The binder in this study covers a surface of a bacterial DNA repair protein, methylated-DNA--[protein]-cysteine S-methyltransferase. Helices and loops meet there in a hydrophobic patch bordered by lysines and arginines. Every structure and outcome here is computed, and none has been tested by experiment.

Target sequence: MKKYPPFYQKAWKACMTIPPGQTRSYKWLAARAGNPKAARAAAIAMKNNPFAPLVPCHRVIRSDGSLGGYSGPGGIKRKMRLLRKESQRKKSNQ

Starting binder, a minibinder of 93 residues: MSEFDRNLEDLKRSLRKVMRASARGEDISELVEEAREALVRLLKTLKEPPENIEKIEKYLDFIIENIGDISEKDKEVIKKNFLSYIRMLKEEQ

Co-folded model of the target and the binder:
Amino acid sequence: MKKYPPFYQKAWKACMTIPPGQTRSYKWLAARAGNPKAARAAAIAMKNNPFAPLVPCHRVIRSDGSLGGYSGPGGIKRKMRLLRKESQRKKSNQ
Amino acid sequence: MSEFDRNLEDLKRSLRKVMRASARGEDISELVEEAREALVRLLKTLKEPPENIEKIEKYLDFIIENIGDISEKDKEVIKKNFLSYIRMLKEEQ
């Protein structure tokens, strides 16, 4: 595995516990990764995610509910599409 | 039953064995290799490009390196997310 700062790896670990059809804030992610004051670093960790969408960085949004960014192919439009699809699948599976 | 469905069931069974052994504190090395082999068979059935197969295998390595730090509840969510991703790959066929 590429050598990344330990905080990035903790953020990715926390991120992959977000179920499909749900979202979490960058603030939540930073707290879960062990530094609740590090929301900006958590956002950078999401930009550097080598495992998208397996580590589902598209499920991490700003605290005010706005999407923020998405570094994956297709940008923010792709992020919106992934979230919409996952919300539909969650309802179907329930 | 299609080849995809058969290989997917093999993967699910392999993952279940890894999770049970992990929960019991048992050595998972052989079970992880069984799951890796099932995964590669499945991805080849989907004709995934080599770079995506490599990414997914490295993701599995990341999970295994961290498996002792992940709660049983979180492991179940991670498994569901992984299987959901696999189904998404099939749908894109």

The binder presents its third and fourth helices to the target's Trp12, Met16, Phe51 and Leu54 and their neighbours. Each variant is compared with the parent sequence, meaning the best design up to that point.

## Asn66 and Asn81

What happens when the binder takes N66P/N81V?

Result: It comes out far behind in the prediction, with no reliable binding pose. In the parent, binder Asn66 hydrogen-bonds to target Lys13, while Asn81 bonds to the target's Arg59 and the backbone of Met16 and Ile18. Valine's side chain cannot make such bonds, and proline tends to disrupt helices, so either mutation could be responsible.

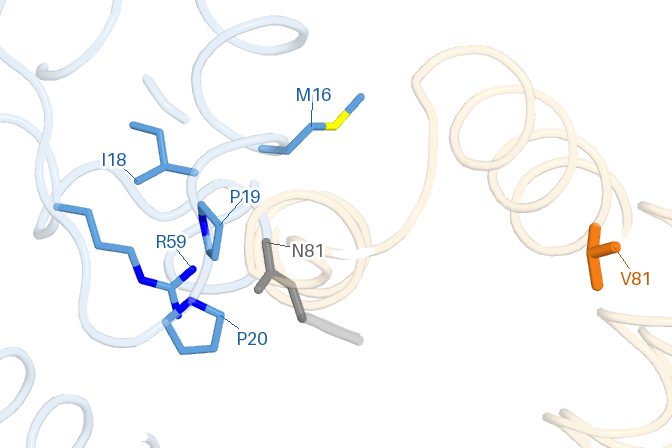
N81V laid onto the parent's pose beside target Met16, Ile18 and Arg59, with the old side chain gray, the new one orange and target residues blue. Dashes in these pictures mark polar contacts in a single prediction; some don't hold up in repeat predictions, and the text doesn't count them.

## Asp69, Asp74 and Asn81

How does D69Q/D74N/N81Y fare?

Result: Predicted affinity falls sharply, and the binder's placement becomes uncertain. Its Asp69 and Asp74 form salt bridges with target Lys13 and Arg32, respectively. Amides keep the polarity but give up the charge, while tyrosine puts a bulky ring in Asn81's place. Their effects cannot be separated.

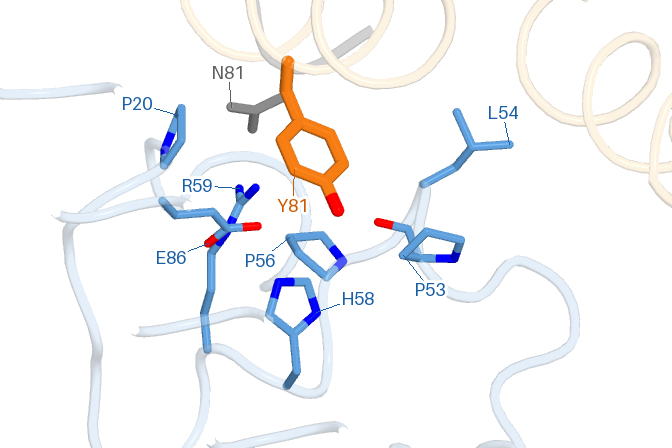
N81Y laid onto the parent's pose, near target Pro20, Leu54 and Arg59.

## Lys58, Asp74 and Met88

What follows from K58F/D74S/M88Y?

Result: The modelled interaction gets much weaker, leaving no trustworthy pose. Binder Lys58 and Met88 only graze target Phe51 and Pro53 in the parent. Removing the charge that pairs with target Arg32 is a plausible cause, though the new rings may also interfere.

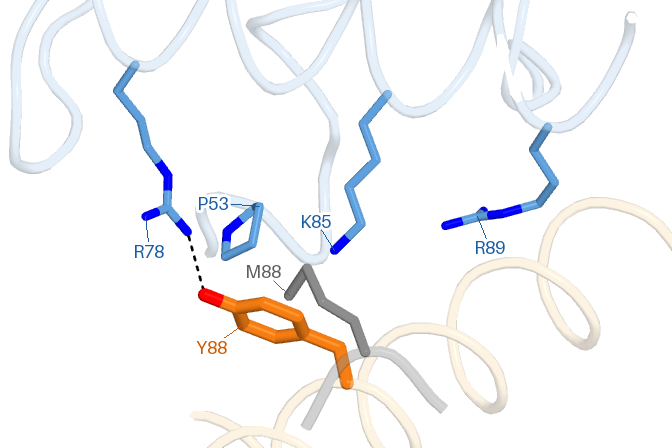
M88Y with target Pro53, Lys85 and Arg89.

## Arg87

Does R87Q, in the fourth helix, make a difference?

Result: Predicted affinity is essentially unchanged, and the parent stays. Neither arginine nor glutamine keeps a lasting contact with the target, which probably explains why this charge is dispensable.

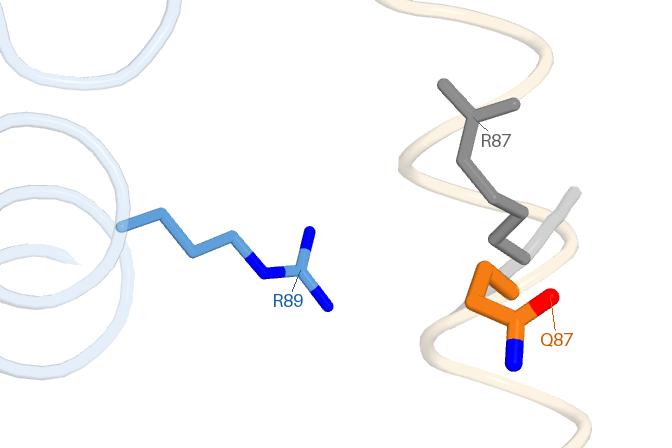
R87Q with target Arg89.

## Asp69, Asp74 and Asn81 again

What does D69Y/D74T/N81W do?

Result: This variant lands far behind in the prediction and has no dependable pose. The binder again gives up the acids facing target Lys13 and Arg32. Tryptophan may also be too large to sit where Asn81 meets the target backbone, but that mutation is not tested alone.

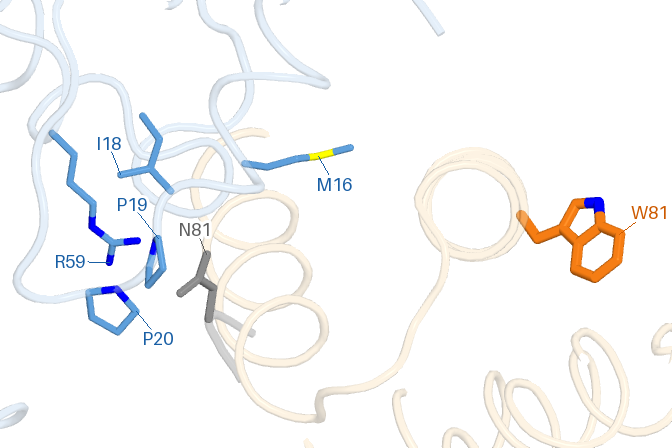
N81W laid onto the parent's pose, beside target Met16, Ile18 and Arg59.

## Tyr59, Ile63 and Met88

How does the binder respond to Y59R/I63R/M88F?

Result: Predicted affinity drops steeply, and no convincing complex emerges. Binder Tyr59 lies against target Met16, Phe51, Leu54 and Val55, and Ile63 also rests on Met16. Arginines here would bury charge in a greasy patch on an already basic surface. That seems a likelier cause than the peripheral M88F.

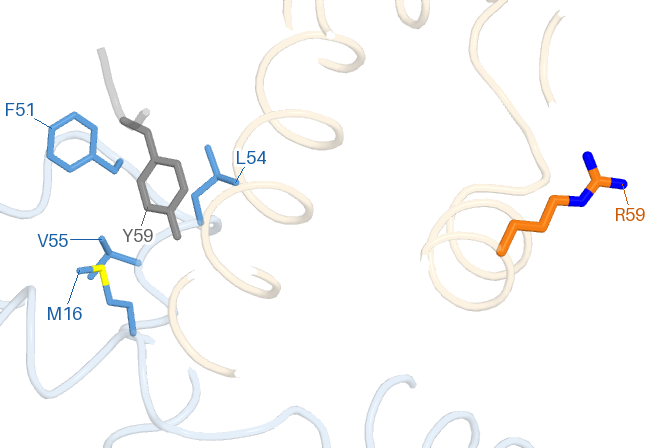
Y59R laid onto the parent's pose, among target Met16, Phe51, Leu54 and Val55.

## Ile70

What is the effect of I70P, in the loop between the third and fourth helices?

Result: The modelled interaction is far weaker, and the pose is unresolved. Binder Ile70 has no persistent target contact in this parent, so contacts do not explain the outcome. Proline restricts the backbone and may distort the turn that positions both binding helices.

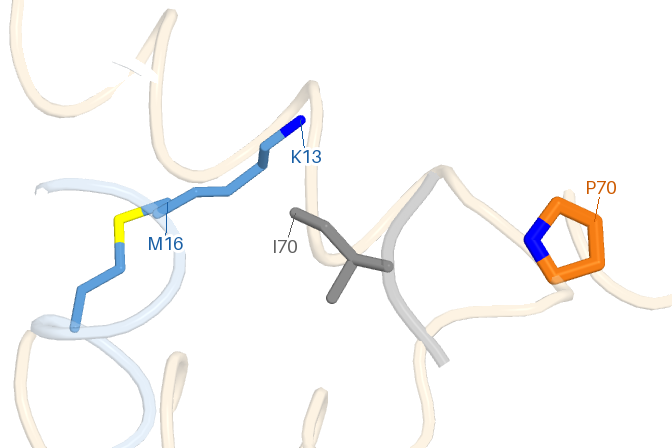
I70P laid onto the parent's pose, with target Lys13 and Met16.

## Ile56 and Ile78

Where does I56M/I78F leave the design?

Result: It comes out behind in the prediction. Binder residue 56 still meets target Leu54, and residue 78 still meets Met16. However, binder Tyr59 loses target Val55, and Phe62 loses target Met1 and Met16. The larger ring at 78 may displace its neighbours, though methionine could contribute.

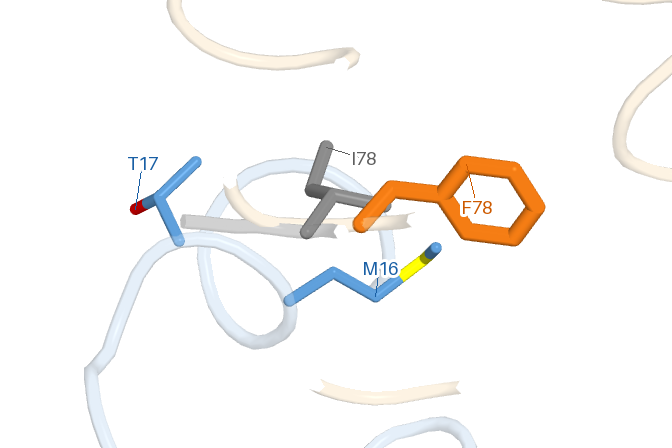
I78F beside target Met16 and Thr17.

## Leu39 and Asn66

What comes of L39V/N66S?

Result: Predicted affinity rises, and this variant becomes the parent. Binder residue 39, in the second helix, makes no regular target contact before or after. Ser66 stays against target Lys13 without the hydrogen bond that asparagine makes. The contacts offer no clear reason for the gain, and neither mutation can take sole credit.

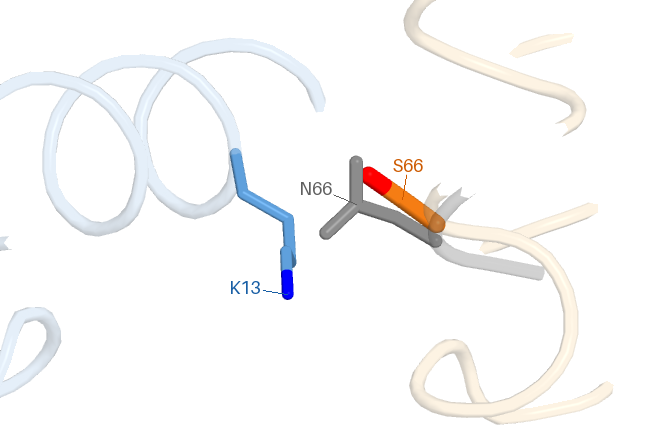
N66S beside target Lys13.

## Val77

How does V77A, in the fourth helix, compare?

Result: The modelled interaction gets stronger, so Ala77 is carried forward. Binder Val77 touches target Thr17 and Pro19, whereas alanine reaches only Thr17. Binder Asn81 also loses its hydrogen bond to target Arg59, and Glu91 loses a salt bridge to target Lys85. These losses do not explain an improvement. Alanine may relieve crowding or steady the helix, which it suits better than branched valine does.

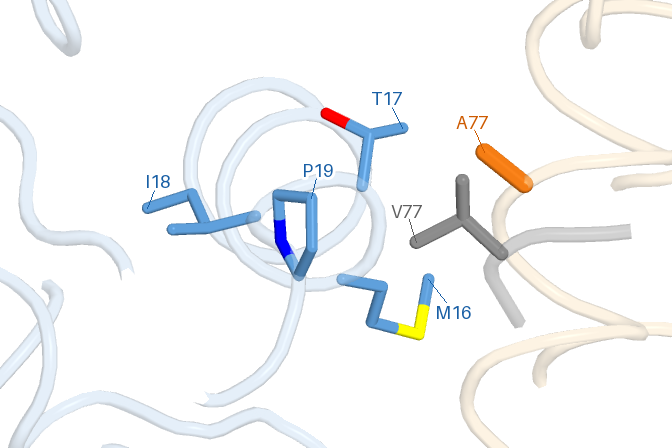
V77A with target Met16, Thr17, Ile18 and Pro19.

## Met88

What changes with M88W?

Result: The prediction is about level, and the parent is kept. Binder Met88 now brushes target Arg89, and tryptophan only skims Lys85 and Arg89. Binder Ser84 gains a hydrogen bond to that arginine, without evident benefit. The large ring probably buries too little surface at this edge to matter.

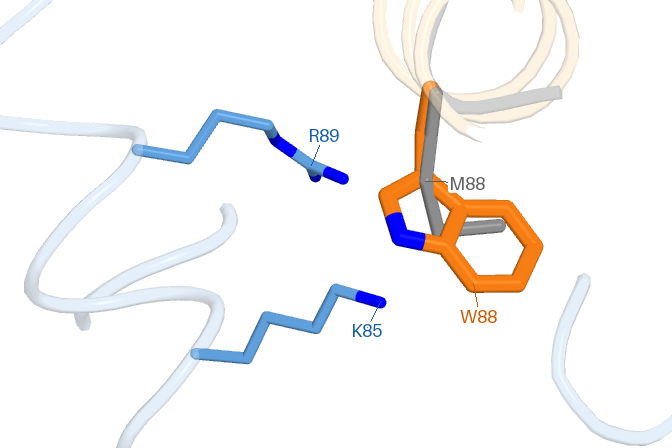
M88W near target Lys85 and Arg89.

## Ile56 and Ser66

What does the prediction make of I56M/S66N?

Result: Predicted affinity holds steady, and neither mutation is adopted. Binder Met56 keeps isoleucine's contact with target Leu54, while the restored Asn66 hydrogen-bonds to target Gln9 and Lys13. Extra hydrogen bonds need not pay, since exposed polar groups already bond to water. Methionine's apparent tolerance here also casts suspicion on I78F in the earlier pairing, although opposing effects could be cancelling.

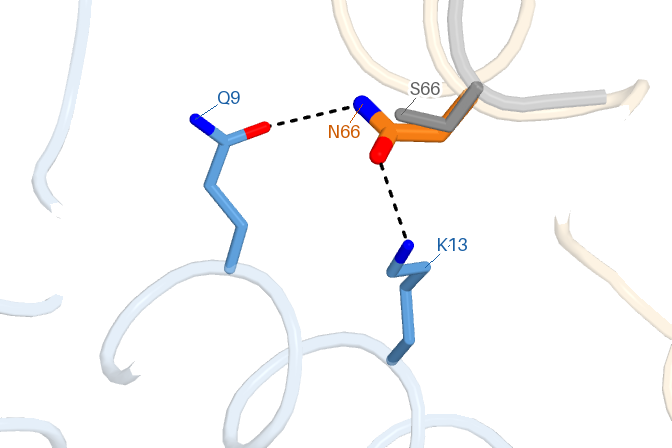
S66N with target Gln9 and Lys13.

## Ile56 and Asp74

How does I56L/D74T perform?

Result: The modelled interaction weakens greatly. Binder Leu56 still contacts target Leu54, and Thr74 still contacts target Thr17, but the salt bridge to Arg32 is gone. Binder Ser66 also loses touch with target Lys13. Every variant replacing Asp74 has fallen far behind, which suggests its charge matters, though other mutations always accompany the change.

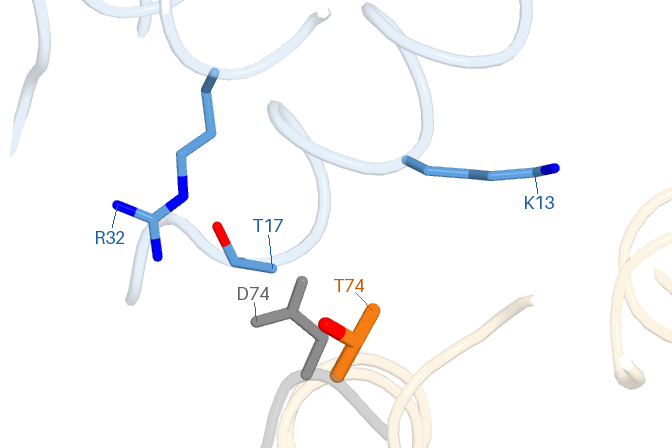
D74T with target Lys13, Thr17 and Arg32.

## Glu92

Does E92D, near the binder's C-terminus, alter anything?

Result: The prediction scarcely moves, so Glu92 remains. Glutamate pairs with target Lys85, and the shorter aspartate pairs with Arg89 instead. This basic edge appears able to offer either acid a partner.

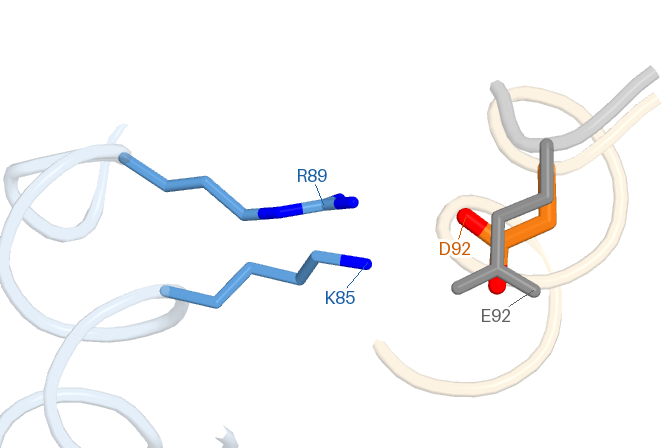
E92D with target Lys85 and Arg89.

## Ile63, Asp69 and Met88

What is the outcome of I63L/D69E/M88D?

Result: The variant comes out ahead in the prediction, and all three mutations enter the parent sequence. Binder Asp69 barely reaches target Lys13 in the preceding design, whereas the longer glutamate forms a salt bridge. Asp88 turns a glancing contact with target Arg89 into another charge pair. Leu63 has less contact with target Met16 than isoleucine does, and binder Ile78 gains target Thr17. Better charge matching is a reasonable explanation, but no mutation is isolated.

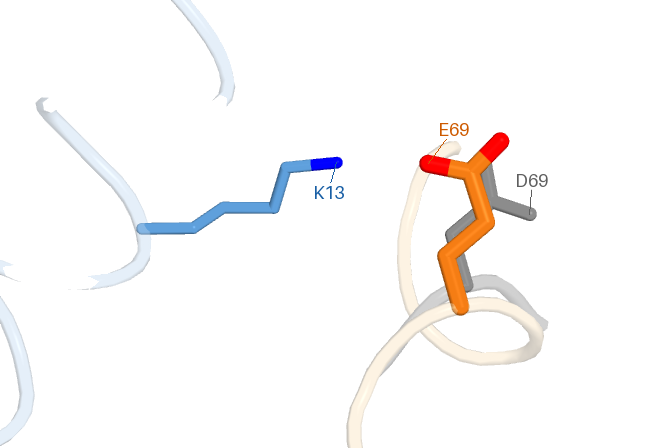
D69E beside target Lys13.

## Glu57 and Tyr59

What happens with E57K/Y59F?

Result: Predicted affinity falls a long way. The pose shifts, and binder Phe59 retains only target Leu54, giving up Met16, Phe51 and Val55. Binder Phe62 loses target Gln9 and Trp12, and Lys55 loses its hydrogen bond to the backbone of target Ala52. New contacts from binder Leu15 to target Pro50 and Phe51, and from binder Met19 to target Tyr4, do not compensate.

Tyrosine's hydroxyl may help seat the ring. Yet although residue 57 has no consistent target contact, reversing its charge could disturb the helix or repel the basic target.

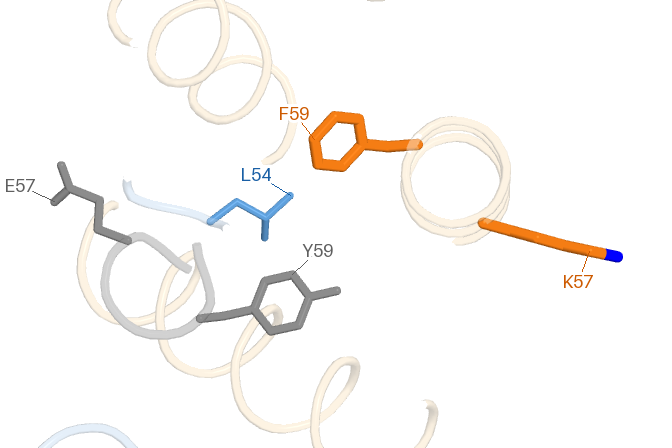
Y59F and E57K near target Leu54, with the old binder laid onto the new pose.

## Lys55 and Phe62

How does K55H/F62L turn out?

Result: It finishes far behind in the prediction, and the parent stands. Binder His55 lacks lysine's hydrogen bond to the backbone of target Ala52, only grazing Pro50, Phe51 and Leu54. Leu62 keeps target Lys13, Met16 and Phe51 and gains Met1, but loses Gln9 and Trp12. Binder Tyr59 and Ile70 lose target Phe51 and Lys13, respectively, while binder Lys58 and Leu63 settle against target Phe51 and Met16. Both lysine's reach and phenylalanine's broad ring may matter.

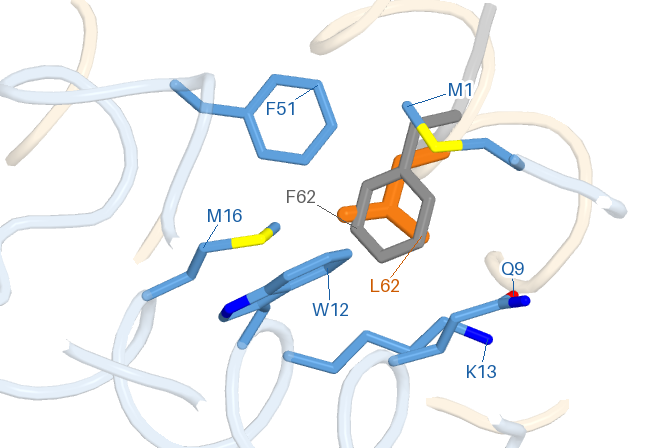
F62L among target Gln9, Trp12, Lys13, Met16 and Phe51.

## What the predictions favor

The best design carries L39V/I63L/N66S/D69E/V77A/M88D. It comes out far ahead of the start in the prediction, with a confidently modelled interface.

Final sequence: MSEFDRNLEDLKRSLRKVMRASARGEDISELVEEAREAVVRLLKTLKEPPENIEKIEKYLDFLIESIGEISEKDKEAIKKNFLSYIRDLKEEQ

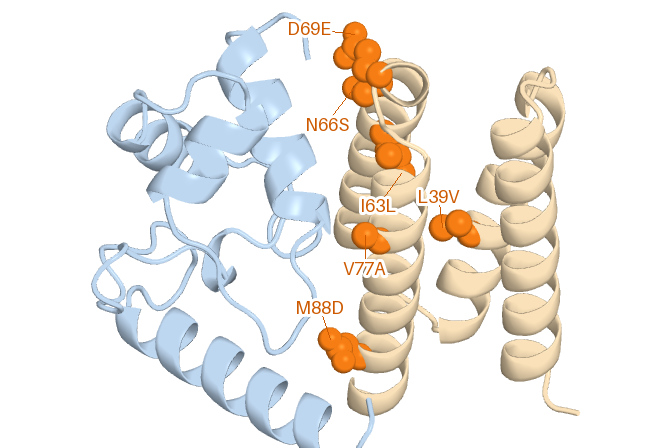
The whole final complex, with the target pale blue, the binder pale orange and side chains that differ from the start as orange spheres.

The predictions favor an aromatic centre, with binder Tyr59 and Phe62 covering target Met16, Phe51 and their neighbours. Binder Ile56, Phe82 and Tyr85 supply hydrophobic contact with target Leu54, and Ile78 does so with Met16. Binder Lys55 and Asn81 provide polar side chains that bond to the target backbone.

Around this centre, the favored design places acids opposite basic residues: binder Glu69, Asp74 and Asp88 face target Lys13, Arg32 and Arg89. Small alanine is preferred to valine at binder position 77, and position 66 accommodates serine or asparagine.

The predictions argue against proline at binder position 70, arginine in the hydrophobic centre, a neutral residue at 74, and replacing Asn81 with hydrophobic or aromatic side chains. They also advise caution about enlarging Ile78 or altering Lys55, Tyr59 and Phe62. Of these warnings, only the proline rests on a single mutation, and the others are inferred from combinations.